Scientist: The target is a SnoaL-like domain-containing protein from Actinomycetes, possibly a single domain of it: MATEATTAAEATAAAGTWSARAVAEKFVERLGRQDPEGIQELFAEEIDWYVPGNDALPWTGRRTRREEVAPYFTTMWPHFVPGRSEVALERVVVDGGDVVLLAVWTHTVAATGKEFTTPAAMHLVVEDGRIVRMHLYEDTLTVAAAFDAG

The starting design is an 84-residue minibinder: SEEELKRRAYEEVMRDPEARALLERYRRAYRRYKATGDEAAKEEAREAYYALMEKLGDPELFFLVLRYVADNDPNFTIVMFSPQ

The two are predicted to dock like this:
Amino acid sequence: MATEATTAAEATAAAGTWSARAVAEKFVERLGRQDPEGIQELFAEEIDWYVPGNDALPWTGRRTRREEVAPYFTTMWPHFVPGRSEVALERVVVDGGDVVLLAVWTHTVAATGKEFTTPAAMHLVVEDGRIVRMHLYEDTLTVAAAFDAG
Amino acid sequence: SEEELKRRAYEEVMRDPEARALLERYRRAYRRYKATGDEAAKEEAREAYYALMEKLGDPELFFLVLRYVADNDPNFTIVMFSPQ
Repeated sequence: MATEATTAAEATAAAGTWSARAVAEKFVERLGRQDPEGIQELFAEEIDWYVPGNDALPWTGRRTRREEVAPYFTTMWPHFVPGRSEVALERVVVDGGDVVLLAVWTHTVAATGKEFTTPAAMHLVVEDGRIVRMHLYEDTLTVAAAFDAG
Repeated sequence: SEEELKRRAYEEVMRDPEARALLERYRRAYRRYKATGDEAAKEEAREAYYALMEKLGDPELFFLVLRYVADNDPNFTIVMFSPQ
């Protein structure tokens, strides 16, 4: 991998050979570095993206295009206190093109000062070395409560 | 192969006494945090995490090491702490 990705076209060609596990592992690595553009590059041009939430949480909801991936992270991250987030990856389950990341994550909400911890499952579907689907499952009651000032 | 890349990354850490000590400090501290909820243990784990990442100088290498350990230790958790 170190020698092949020098342009967008070359990166796309190289991605076509990556397994679902390898793609998911790149996703985790880039998430850990907070590299939203690098995360976005792992996705297909058209995607099935869903993060549960509501209009009060503007990063949540559905997205259908690769170029919406990086903005998800850059919209979401400023709502959390820097240095106080943690993602503990408990398990990675792979079956063909399906990957499920089972995790627990903690954030502190900047606007309210409240901390929340939720179990989470992130379902990735990989086709031809690209992520075509990302669906997040988490404790939305706990998350919503942390954003409620009262 | 990816398995070989992970193993080589781990072996590189194990050949460097300072890197090895940081990895073990991270493992022990995070395990203590999981067992007890001790926030001081979590902070110790975070410090070792970033020190090891900085020592290796390559985030990709760092996560290969964590994945290798996770594959070989059922009690190990890969944690991603947010930077500033």

How does it sit?

Colleague: The structures and the effects of each mutation are all computed predictions, not measurements. The binder's tail runs along a target strand, with binder I78, M80 and S82 making backbone hydrogen bonds to target L89, V87 and S85. M80 also reaches V28, L31 and G32 on a target helix.

From the binder's fourth helix, P59, F63 and R67 lie against target R33, E29 and E25. Binder K34 and K42 form salt bridges with target E90 and E86, while binder E2 sits near the like-charged target E25.

Scientist: How do you rate R46Y, in the third helix: helps, hurts or neutral?

Colleague: It's predicted to hurt badly. The arginine hydrogen-bonds to the backbone of target G83, and a bulky ring may not fit there. The variant has no reliable pose, so its contacts are unknown. The starting design remains our reference.

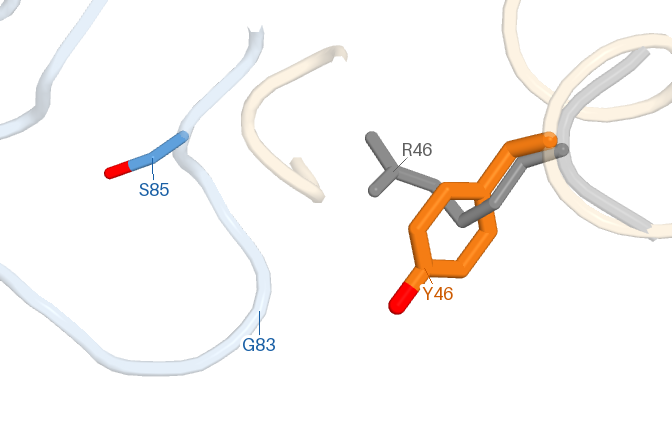
R46Y laid onto the earlier pose near target G83 and S85, with the old side chain gray, the new one orange and target residues blue. Dashes in these pictures mark polar contacts in a single prediction; the text follows the consensus of the predictions, so the two can differ.

Scientist: Would E39R with R67L count as affinity-maturing?

Colleague: Yes, predicted affinity rises sharply, and this becomes the reference. L67 gives up the salt bridge to target E25 but still rests against it. Binder K6 takes over that bridge, while binder E2 leaves E25 for target S19 and A22. In the third helix, R39 grazes target E115, where glutamate had no stable contact. The first helix seems better seated, though neither mutation can take sole credit.

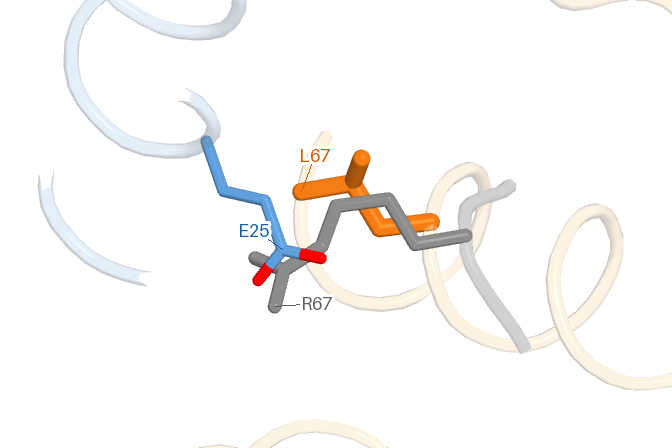
R67L beside target E25.

Scientist: If the I78M variant were built, would it beat the reference?

Colleague: Probably not; it's predicted to fall short. This loop residue keeps its backbone bond and packing with target L89 and adds target V28, but binder E2 loses its hydrogen bond to target S19. Branched isoleucine may hold the tail steadier.

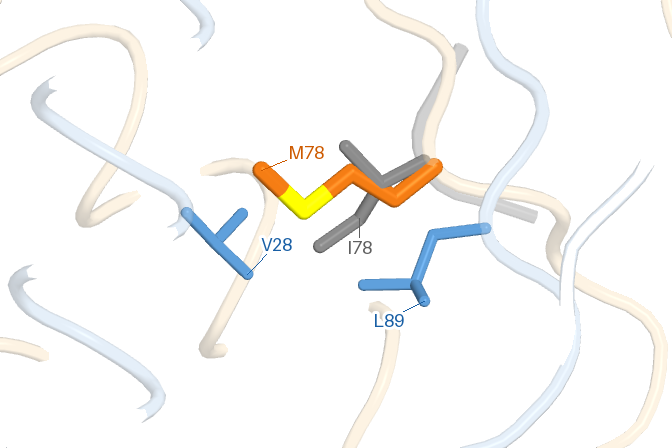
I78M with target V28 and L89.

Scientist: How does M80E, in the binder's strand, rate?

Colleague: In this reference, it's predicted to hurt greatly. Methionine nestles against target V28, G32 and V87, while the glutamate variant yields no dependable pose. This design may be unable to absorb the cost of placing a charge there.

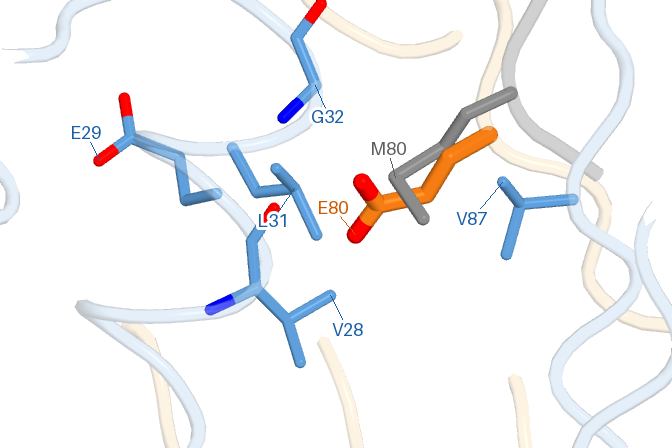
M80E among target V28, G32 and V87.

Scientist: Does F81K, next along the strand, mature affinity?

Colleague: No, it erodes predicted affinity severely. Packing against target E86 becomes a salt bridge, but binder E2, E60 and F63 lose contact with target A22, E29 and R33, respectively. An exposed charge pair may be a poor substitute for the ring's support.

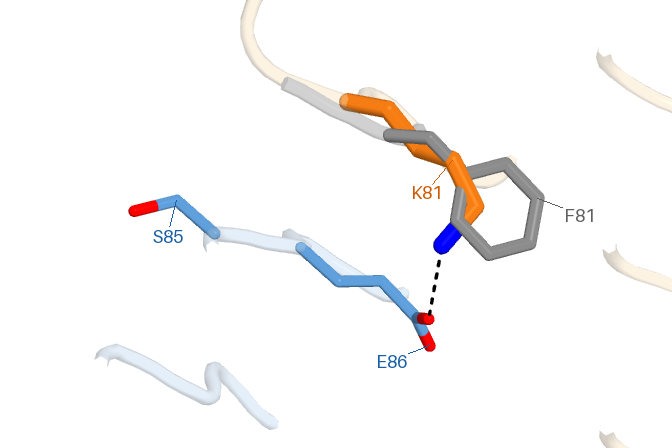
F81K beside target S85 and E86.

Scientist: Would an M80L variant outdo the reference?

Colleague: Probably not; it's expected to bind less well. Leucine keeps methionine's partners and the backbone bond to target V87, and even adds target L31. The contacts don't explain the drop.

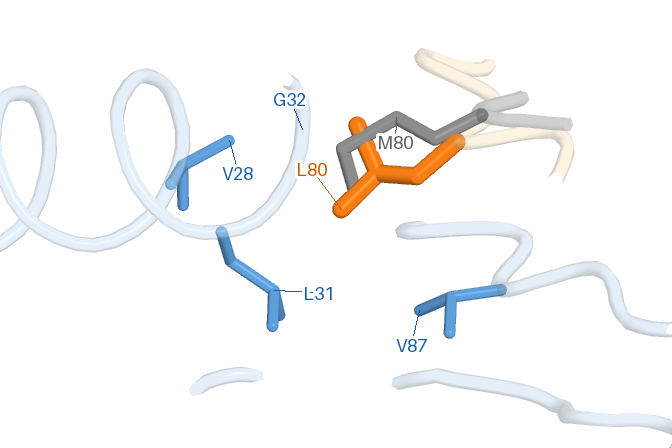
M80L among target V28, L31, G32 and V87.

Scientist: What's your rating of Y30D with F63L?

Colleague: The pair hurts badly in the prediction, and the binder adopts a different pose. Position 30, in the second helix, loses its light touch on target E86 and A88. F63 spans target E29, G32 and R33, whereas L63 meets target K26 and E29. Losing either ring could be responsible.

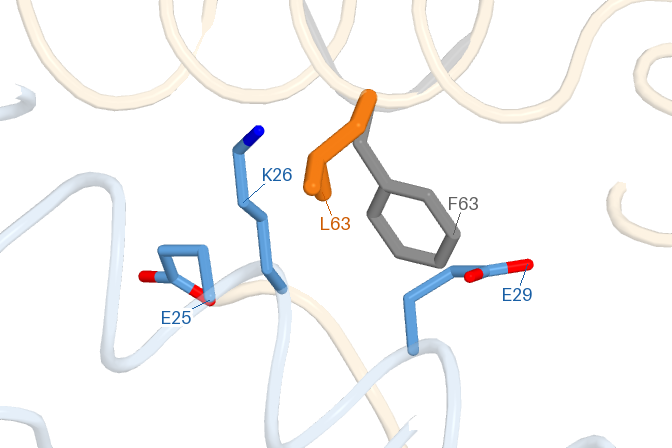
F63L near target E25, K26 and E29, with the old binder laid onto the new pose.

Scientist: Is K6H with P83V an affinity-maturing change?

Colleague: No, modelled affinity falls steeply. H6 offers target E25 a hydrogen bond in place of a salt bridge. In the tail, V83 loses proline's backbone bond to target G83 and only brushes target Q34. The pose shifts, perhaps because both ends of the binder loosen.

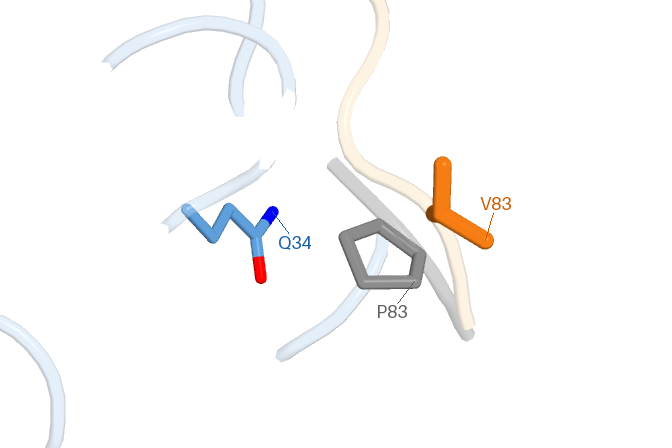
P83V beside target Q34.

Scientist: Suppose Y50H were built, in the third helix. Would it bind more tightly?

Colleague: Most likely, yes, by the prediction, and it becomes the reference. Neither side chain contacts the target steadily, so the effect looks indirect. Binder K34 gains a salt bridge to target E90, and binder K42 and R46 engage target E86. A few contacts go, including binder M80's with target G32.

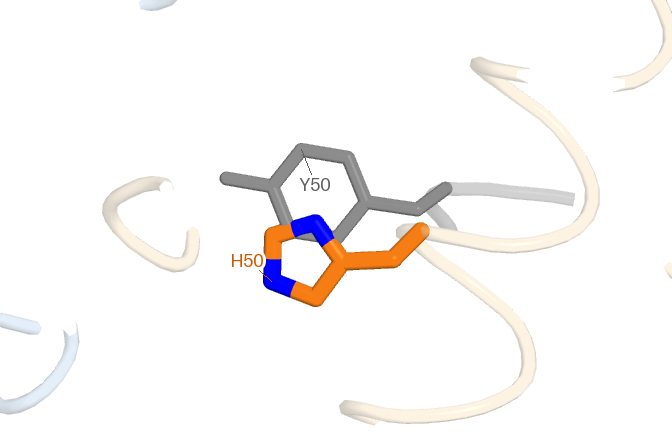
Y50H, with no target residue close enough to be drawn.

Scientist: Does Q84R, at the tail's tip, help or hurt?

Colleague: It's predicted to be neutral, so Q84 stays. Glutamine skims target P82 and G83, and arginine only G83. There seems little here for a charge to grip.

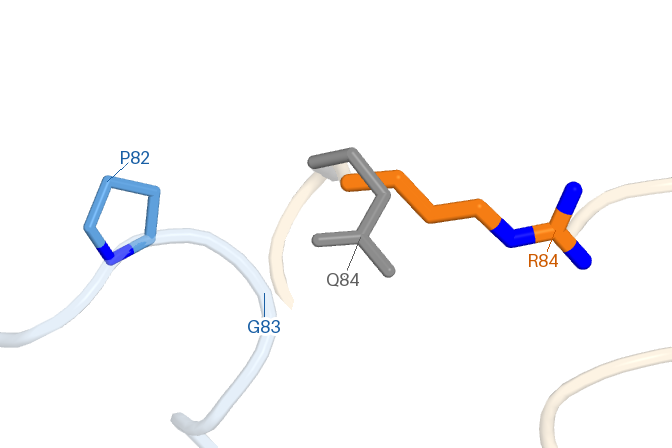
Q84R near target P82 and G83.

Scientist: Would E60Y with L67H, both in the fourth helix, mature affinity?

Colleague: No, computed affinity stays about flat, and neither is kept. Y60 adds target K26 to a faint contact with E29, and H67 reaches target V28 as well as E25. The binder's first helix gains contacts while its F63 loses target G32, so the changes may cancel.

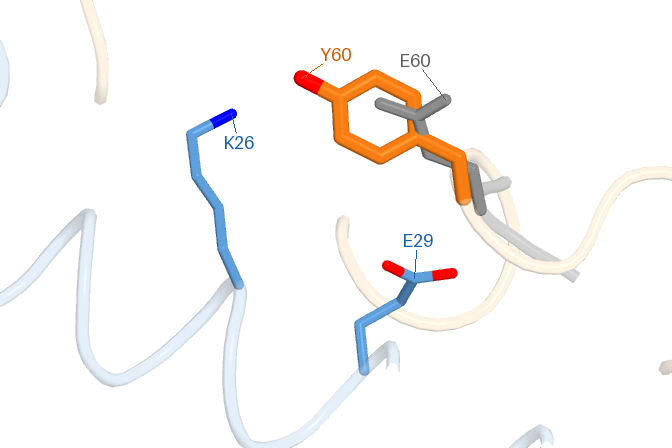
E60Y near target K26 and E29.

Scientist: Would a variant with R39P and P59G beat the reference?

Colleague: Probably not; they're predicted to be about even, so the reference stands. Position 39 has no lasting target contact in either. G59 reduces proline's packing on target R33 to glancing contacts with E29 and R33, suggesting that packing is dispensable.

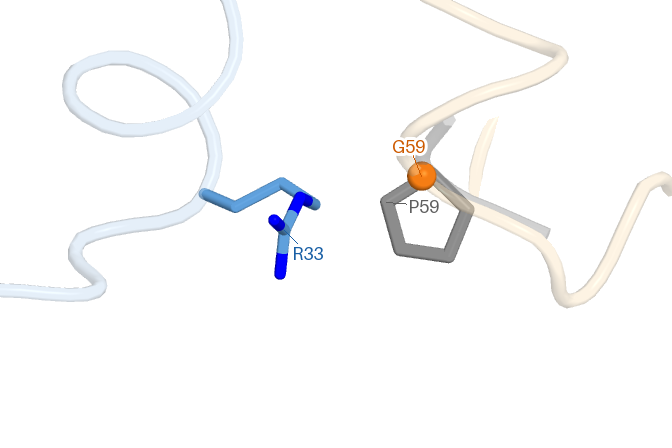
P59G beside target R33.

Scientist: How would you rate R46N with T77Y?

Colleague: It's predicted to hurt. N46 loses the salt bridge to target E86, and loop residue 77 moves from target A88 to E90. Binder K34 loses its bridge to E90, and binder K42 its packing on E86. Disturbed charge pairing is a plausible cause, but the two mutations can't be separated.

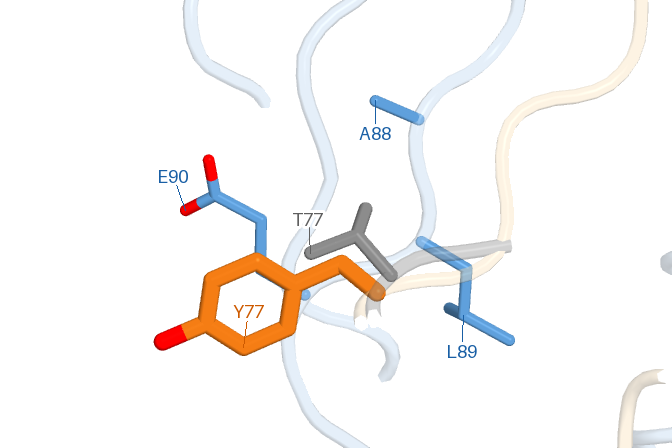
T77Y beside target A88, L89 and E90.

Scientist: Is V79I, in the strand, affinity-maturing?

Colleague: No, expected affinity hardly moves, and valine stays. It packs against target A88, while isoleucine only skims target E86, V87 and A88, and binder K34's salt bridge goes. The extra carbon apparently finds no pocket.

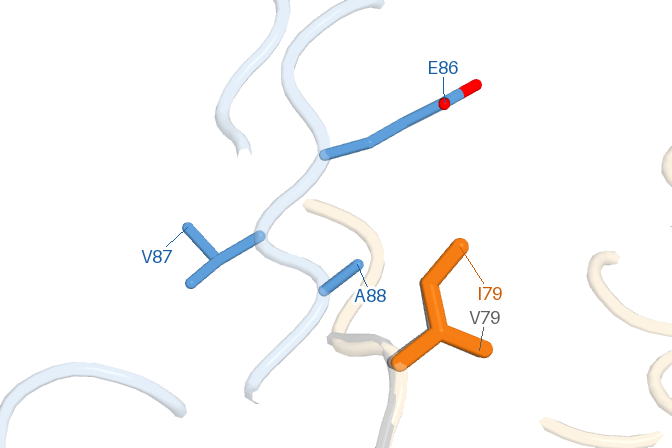
V79I along target E86, V87 and A88.

Scientist: If E2D were made, would it outperform the reference?

Colleague: Probably not; they come out about level in the prediction, so E2 stays. The shorter side chain keeps the charge but only just reaches target A22, which suggests that packing contributes little.

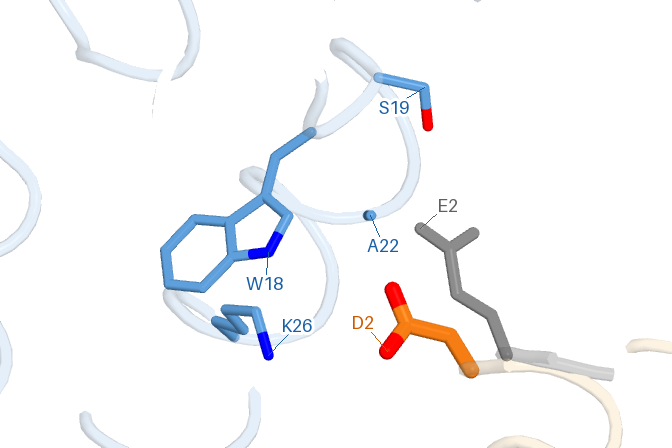
E2D near target W18, S19 and A22.

Scientist: Rate K34R with M80P.

Colleague: It's predicted to hurt severely, with a different pose. R34 trades the salt bridge with target E90 for packing and a hydrogen bond to its backbone. P80 still touches target V28 and V87 but loses the backbone bond to V87. Proline has no amide hydrogen, so broken strand pairing is a likely cause, though it isn't isolated.

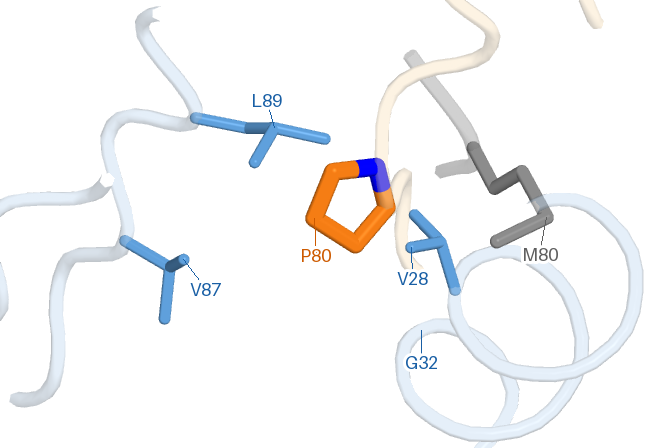
M80P near target V28 and V87, with the old binder laid onto the new pose.

Scientist: Would Y49R, in the third helix, mature affinity?

Colleague: No, it erodes predicted affinity heavily. Tyrosine only grazes target G32, and arginine finds no steady partner, yet binder K42 and R46 lose their contacts with target E86. The ring may help position its helix.

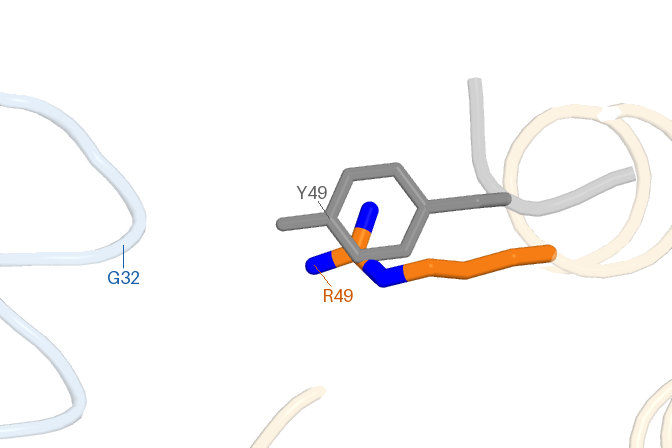
Y49R near target G32.

Scientist: Assuming M80E were built on the current reference, would it come out ahead?

Colleague: Most likely, yes. It's predicted to bind better and becomes the reference. E80 keeps the backbone bond to target V87 and packs against target V28 and G32. Binder E2 bonds to target S19, binder L5 meets target W18, and binder D71 no longer crowds the like-charged target E25.

Only Y50H distinguishes this from the earlier M80E variant. It may seat the binder so that glutamate's carbon stem can pack without burying its charge.

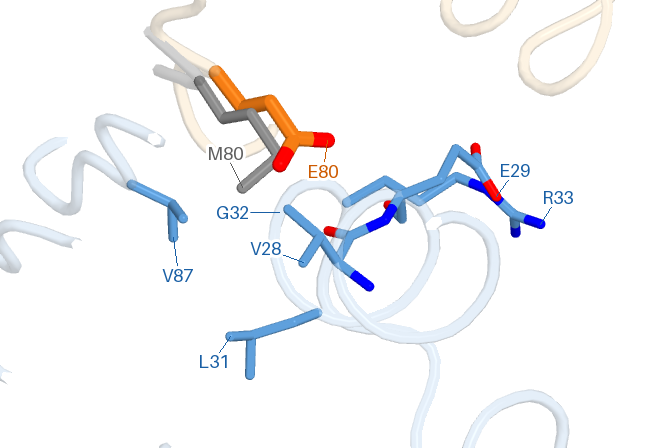
M80E among target V28, G32, R33 and V87.

Scientist: And F63G: helps, hurts or neutral?

Colleague: It's predicted to hurt greatly. The ring covers target E25, V28 and E29, while glycine scarcely reaches E29. Binder E60 loses its salt bridge to target R30, and binder E80 its packing on target V28. Glycine probably leaves a gap and may loosen the fourth helix.

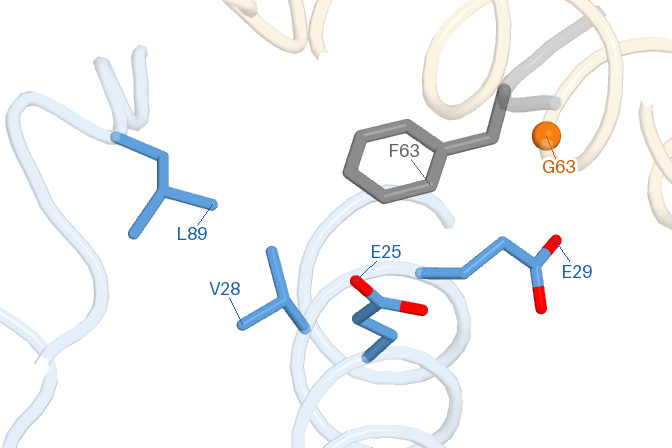
F63G facing target E25, V28 and E29.

Scientist: Which design is best overall?

Colleague: The one carrying E39R, Y50H, R67L and M80E. It's predicted to bind far better than the start, with a confidently modelled interface: SEEELKRRAYEEVMRDPEARALLERYRRAYRRYKATGDRAAKEEAREAYHALMEKLGDPELFFLVLLYVADNDPNFTIVEFSPQ

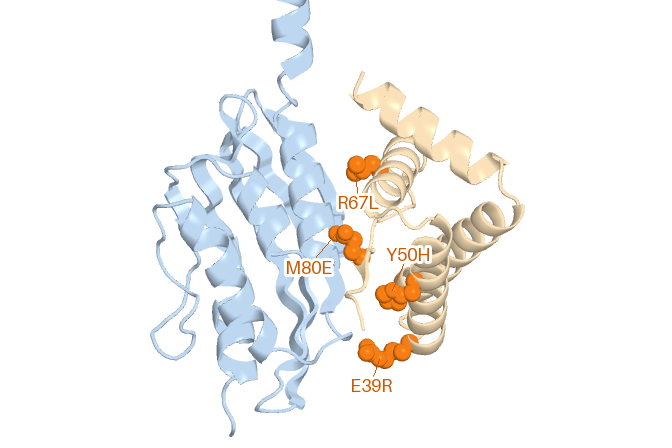
The whole final complex, with the target pale blue, the binder pale orange and side chains that differ from the start as orange spheres.

Scientist: So what does this target want from a binder?

Colleague: The predictions favor backbone pairing from binder positions 78, 80, 82 and 83 to target L89, V87, S85 and G83, with isoleucine at 78 and phenylalanine at 81. Position 80 seems to need a free backbone NH and an unbranched side chain against target V28: methionine alongside Y50, or better, glutamate alongside H50.

Against the target helix, they favor the binder's F63 ring and nonpolar L67. Around that core, positively charged binder K6, K34, R39 and K42 pair with target E25, E90, E115 and E86, though R39 looks replaceable. Binder R46 and Y49 seem worth keeping despite limited direct contact, while the changes tried at 2, 59, 60, 79 and 84 make little difference.

They disfavor proline in the binder's pairing strand and the loss of its rings at 49, 63 or 81, even in exchange for a salt bridge.